Our target was a DUF7684 domain-containing protein from Paludibacterium paludis. The site combined a stretch of beta strand with neighbouring helices and loops, which offered both hydrophobic and acidic side chains.

Here is the target sequence, possibly just one domain of the protein: MYRSNISVFSPTEPCSTAGLKKPFAVLLDTRDPLWADSTFLNQKVAELLDMGCRYYVCFGPQSEFVHDQIDDVILNRACEESVLTTFHDDEAITDVVNFFRVVAMSGMVGGLLLADDQKSWLGKL

And here is the 72-residue minibinder we started from: GIFRSRVRSPEGLRFQLRIVPAAADGVFWILIDIPPNSDVSREAAEDFAREVRRAYAELGLDVRVELNFEDQ

Structure prediction before any mutation:
Amino acid sequence: MYRSNISVFSPTEPCSTAGLKKPFAVLLDTRDPLWADSTFLNQKVAELLDMGCRYYVCFGPQSEFVHDQIDDVILNRACEESVLTTFHDDEAITDVVNFFRVVAMSGMVGGLLLADDQKSWLGKL
Amino acid sequence: GIFRSRVRSPEGLRFQLRIVPAAADGVFWILIDIPPNSDVSREAAEDFAREVRRAYAELGLDVRVELNFEDQ
């Protein structure tokens, strides 16, 4: 798939069923308190790294904390490929979506949104 | 809008990046703020800026990187 829409999954769904081609970008709705659980965070980030996720966009008031934890996972895995992260703790959803679209479509083959509250993203993607 | 990120250098130093999307051509501006009390040499900061540009280029993102040596 040379171009794809953004796939939307809950944070607890296995992402491997999305059929994503690598490299791809992910947008994490870190308003979900599950992202404060380090066991969950470490496992999900490891899954995404194994699938070829190369850009992590973190949204929400705790997004800086989540971003820092993701950086630690990336560093501990000694990834040879560049993996980039940003956090967005003071921005409207529409602005973050615009940024994410540019990242996901400018050199990568698609994007994935992980959000429990998918309705808050409805019509904005 | 301006987005924020922190990126760790190979020396373990942390830099705050400000990312400013360019409206007309899709090029992001990345501003690297170097604090006034930092032990970071200009050479180390310039090396880091090249690494940031390279990392984005590897992902197909054309970025302009500028160093901002903060004053008081």

The binder met the site mainly through its first strand and its helix. A script chose the substitutions, applying each set to the best design so far. Every structure and outcome I describe was computed by a structure prediction model, and none was tested experimentally.

The first step changed R to Y at position 14, in the binder's second strand, and E to I at position 58, in its helix. R14 had formed a salt bridge with target D68, and E58 a hydrogen bond with target S82. Predicted binding was essentially unchanged, so the starting design stayed. Y14 found no lasting contact and I58 rested against S82, suggesting that neither polar interaction was essential at this stage.

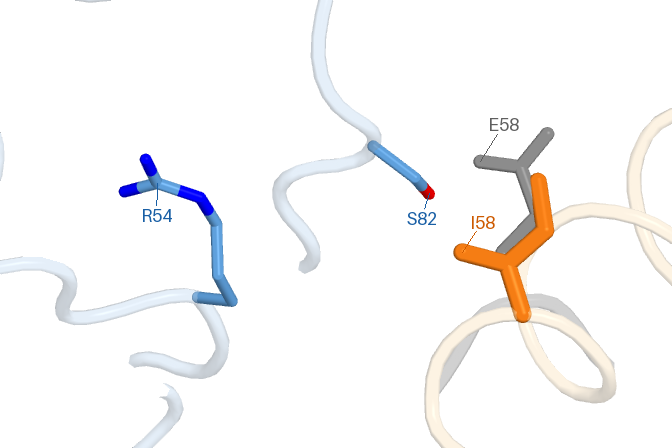
E to I at position 58, with the old side chain gray, the new one orange, and target R54 and S82 blue. In every panel, a dashed line is a polar contact in that particular model; the description keeps to bonds found in a majority of the models.

Next came F to W at position 3, in the first strand, and Y to S at position 56, in the helix. F3 had touched target H88, E91 and F99, while Y56 lay against target Y55 and L84 and hydrogen-bonded to Y55. The pair came out far behind in the prediction. The binder could not be placed reliably, perhaps because tryptophan was too bulky or serine too small.

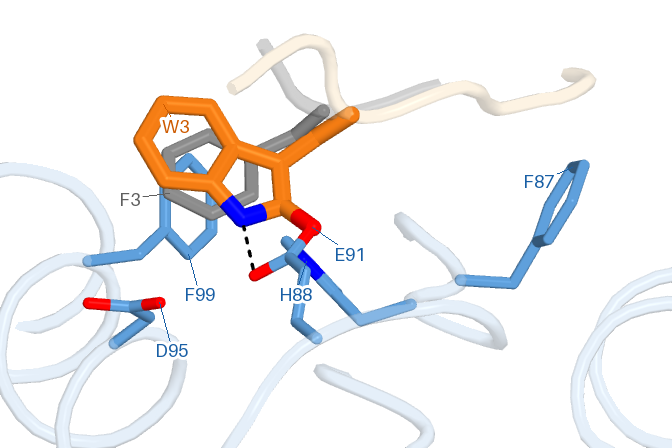
F to W at position 3, near target H88, E91 and F99.

The third step paired I to L at position 2, a loop residue that grazed target E91, with Y to R at position 56, the partner of target Y55 and L84. Predicted binding was greatly reduced, and no dependable arrangement emerged. I suspect the charge replacing a packed ring, although that substitution was not tried alone.

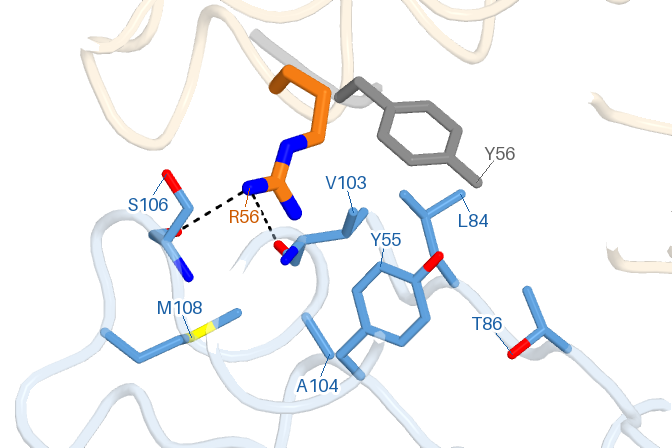
Y to R at position 56, near target Y55, L84 and M108.

Then Y to F at position 56 came with L to W at position 61. The tyrosine had contacted target Y55 and L84, and the leucine, in a loop, target S106. This variant fell behind in the prediction, its placement uncertain. Phenylalanine kept the ring without the hydroxyl, so either the lost hydrogen bond or the bulk of W61 could have been responsible.

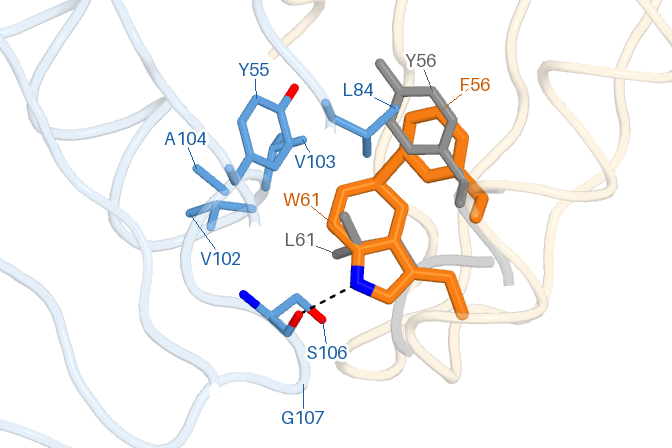
L to W at position 61 and Y to F at position 56, near target Y55, L84 and S106.

The fifth step changed R to K at position 6 and V to I at position 52. R6, in the first strand, had a salt bridge to target E64 and a backbone hydrogen bond to target H67; V52, in the helix, had no stable contact. Predicted binding improved, and both substitutions were kept. K6 preserved those interactions and added packing against target F87 and a salt bridge to target D68. With I52 still out of contact, lysine seemed the likelier contributor, though the two were never separated.

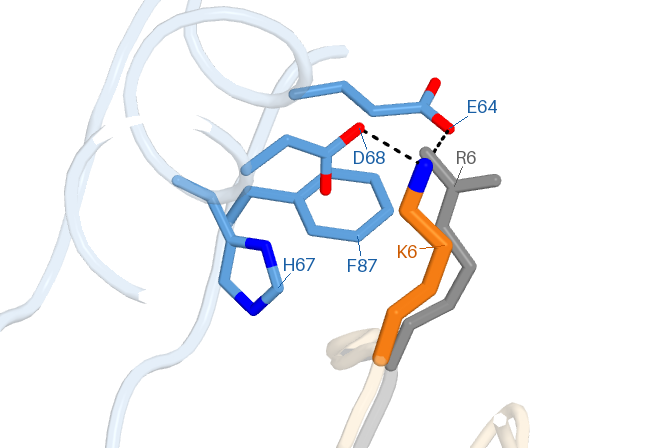
R to K at position 6, among target E64, H67, D68 and F87.

On that design came F to N at position 3 and R to S at position 4. F3 had sat against target H88, E91 and F99. R4 had packed against target F87, paired with its backbone, and formed a salt bridge with target D89. The prediction put this variant far behind, with no trustworthy placement. Two small polar side chains probably could not replace the lost packing and charge pairing.

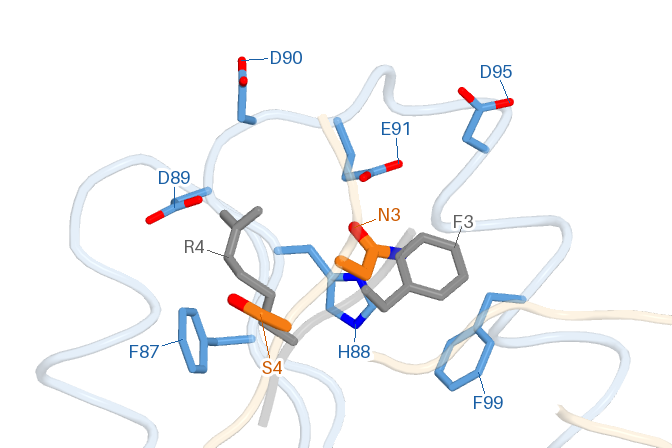
F to N at position 3 and R to S at position 4, overlaid on the earlier pose near target F87, D89 and F99.

The seventh step made K to L at position 6, which had bridged to target E64 and D68, and L to K at position 61, which by then touched target Y55 and V103. Predicted binding was reduced, and the binder's position became uncertain. Removing a positive charge from acidic neighbours may have hurt, as may adding one among hydrophobic neighbours.

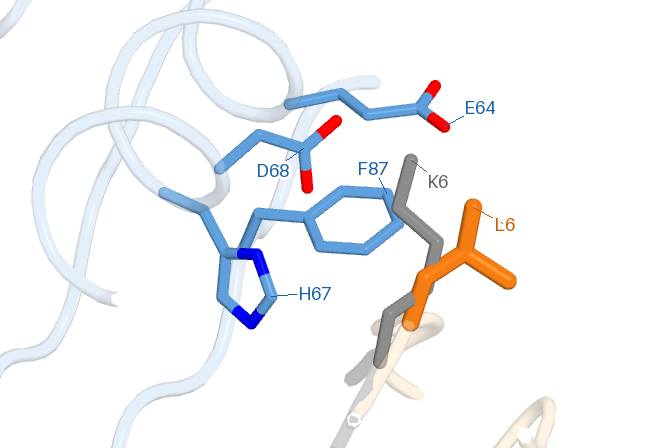
K to L at position 6, overlaid on the earlier pose near target E64, D68 and F87.

A single substitution followed, R to E at position 14, where the arginine now only brushed target D68. It came out behind in the prediction. E14 made no persistent contact, so contacts alone did not explain this, though an acid near an acidic surface may have been repelled.

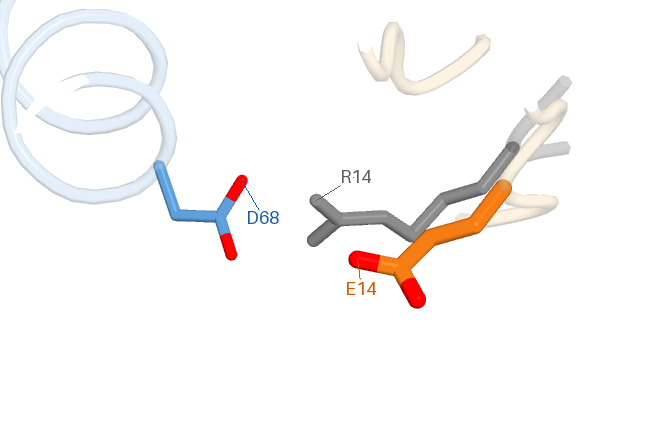
R to E at position 14, with target D68.

The ninth step was S to A at position 5, in the first strand. The serine had touched target T86 and hydrogen-bonded to target H67 and the backbone of T85. Predicted binding improved greatly, making this the best design so far. A5 packed against target T86 and F99, and the binder shifted. Its F3 left target H88 and E91 for N98, V102 and V103, while its R4 lost the backbone pairing with target F87. A methyl group probably suited this spot better than a hydroxyl, letting the strand settle against hydrophobic surface. Notice that giving up hydrogen bonds paid off in the model.

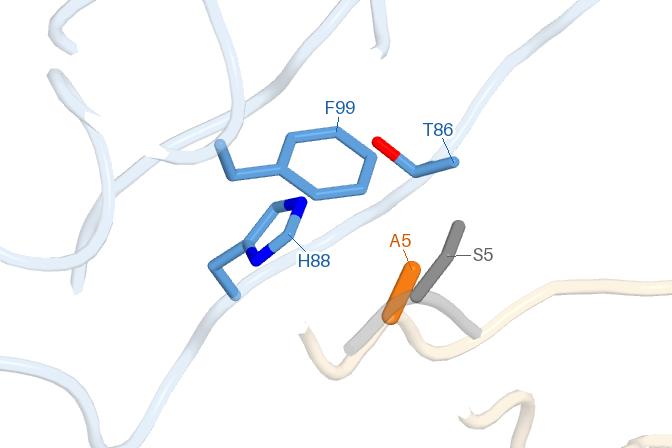
S to A at position 5, with the old binder overlaid on the new pose near target T86, H88 and F99.

Next were V to S at position 7 and E to R at position 58. V7 had leaned on target T86, while E58 had a salt bridge to target R54 and hydrogen bonds to target S82. The result was reduced predicted binding. S7 and R58 hydrogen-bonded to the target backbone at T85 and E80 respectively, which apparently did not repay the lost interactions.

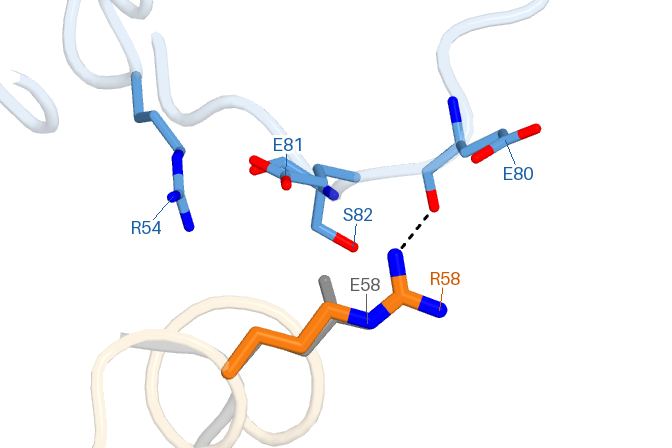
E to R at position 58, near target R54, E80 and S82.

The eleventh step combined F to Y at position 3 with P to R at position 10. F3 had lain against target N98, F99, V102 and V103, and P10, in a loop, had skimmed target L75. The pair came out ahead in the prediction and was carried forward. Both new residues kept the same contacts, leaving the gain unexplained, although extra positive charge might have suited this acidic target.

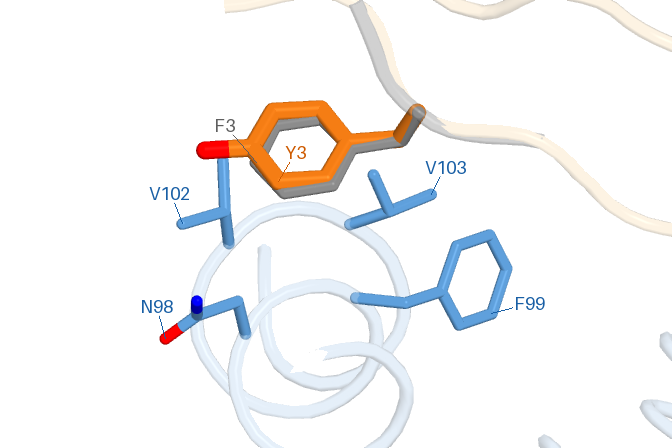
F to Y at position 3, near target N98, F99, V102 and V103.

Then came K to E at position 6 and Y to K at position 56. K6 now paired with the backbone of target F87 and formed salt bridges with target D89 and D90; Y56 still met target Y55 and L84. Predicted binding was sharply reduced, and the model found no convincing placement. Glutamate probably faced repulsion from the aspartates, and lysine was an unlikely stand-in for the ring.

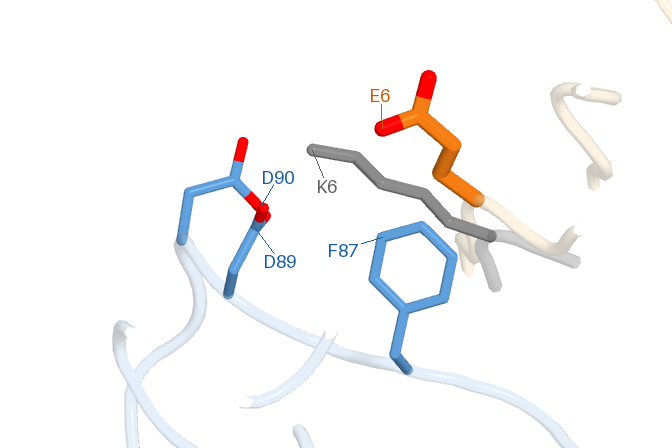
K to E at position 6, overlaid on the earlier pose near target F87, D89 and D90.

The thirteenth step revisited R to E at position 14, whose arginine now formed salt bridges with target E64 and D68. Predicted binding was again reduced. E14 touched target F87 but sat close to the negative E64, and binder R8 traded its bridges to target D71 and D72 for one to E64. Charge mismatch was the likely cause.

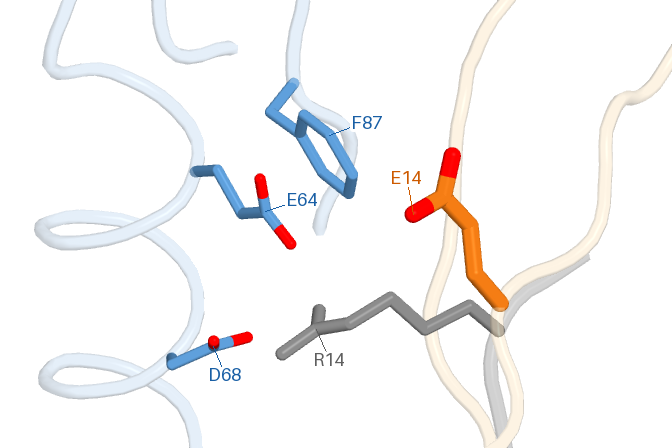
R to E at position 14, near target E64, D68 and F87.

After that came R to F at position 10, where the arginine had only glancing contact with target L75. This landed far behind in the prediction. F10 held no steady contact, yet the binder moved, its Y3 leaving target N98, V102 and V103 for H88, E91 and the backbone of D95. The loop may have influenced how the whole strand sat, but its own contacts did not show how.

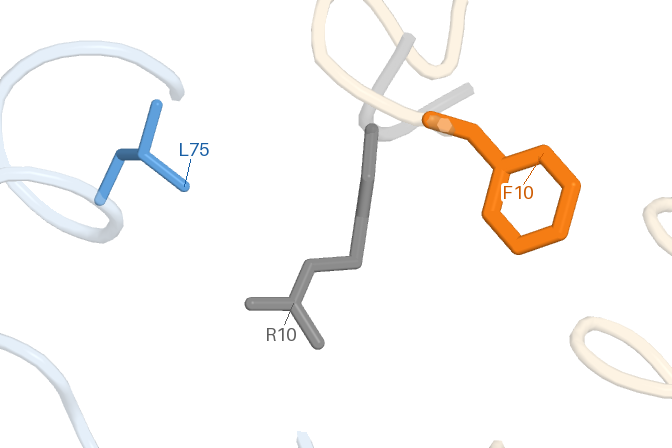
R to F at position 10, with target L75.

The fifteenth step made R to T at position 53, a helix residue with no regular target contact, and L to V at position 61, which touched target S106. Predicted binding improved, and both were kept. T53 stayed out of contact and V61 still met S106. Elsewhere, binder R8 gained packing against target D71, and binder I19 lost it against target F99. A subtle change in fit was possible, but the contacts gave no clear reason.

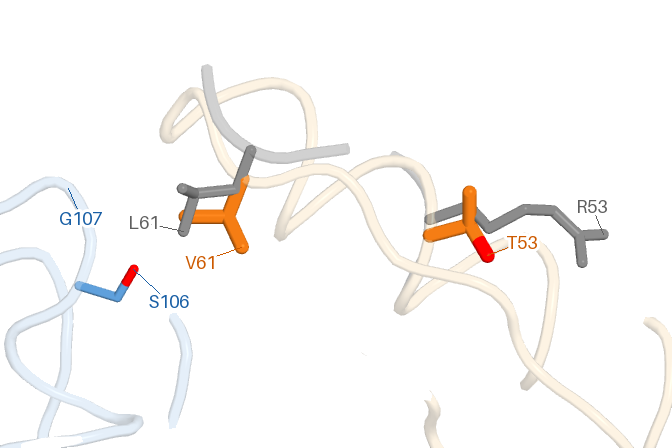
L to V at position 61 and R to T at position 53, with target S106 and G107.

Then R to E at position 8 came with L to H at position 59. R8, in the first strand, had salt bridges to target D71 and D72, and L59, in the helix, nestled against target R54, L84 and M108. The variant came out behind in the prediction. E8 sat near the like charges of target D68 and D71, while H59 lost L84 and hydrogen-bonded to the backbone of target S82. Repulsion, poorer hydrophobic packing or both could have been to blame.

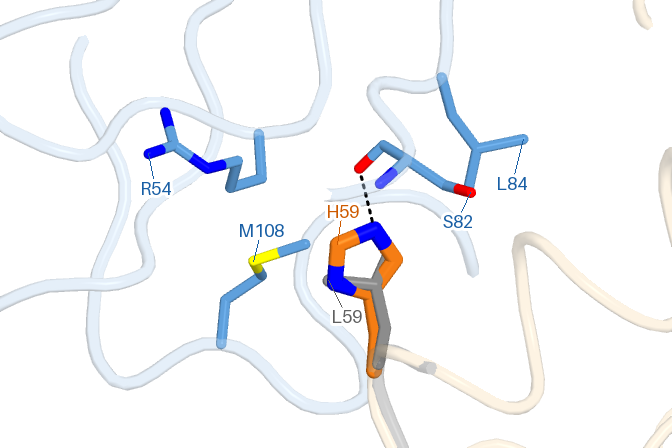
L to H at position 59, near target R54, S82, L84 and M108.

The best design overall came from the fifteenth step and was far ahead of the start in the prediction. It carried Y3, A5, K6, R10, I52, T53 and V61, and this was its sequence: GIYRAKVRSREGLRFQLRIVPAAADGVFWILIDIPPNSDVSREAAEDFAREITRAYAELGVDVRVELNFEDQ

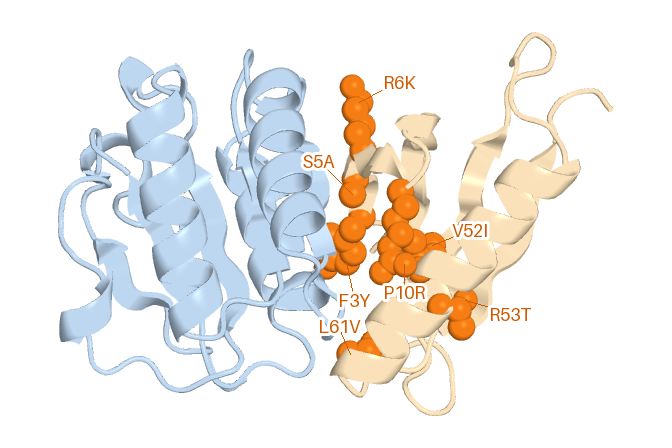
The final complex, with the target pale blue, the binder pale orange, and side chains that differ from the start as orange spheres.

So what did this target want? Along the binder's first strand, the predictions favored tyrosine or phenylalanine at position 3, against target F99, V102 and V103, and small hydrophobic residues at 5 and 7, over target T86. Alanine at 5 was the only gain traced to a single substitution. They also favored positive charges facing the target's acids: K6 by D89 and D90, R8 by D71 and D72, and R14 by E64 and D68. In the binder's helix and following loop, they favored Y56 and L59 around target L84, E58 by target S82, and a compact hydrophobic residue at 61.

The predictions went against acids at binder positions 6, 8 and 14, phenylalanine at 10, and every variant that replaced Y56. Of those warnings, only the ones at 10 and 14 rested on single substitutions, so hold the others more loosely.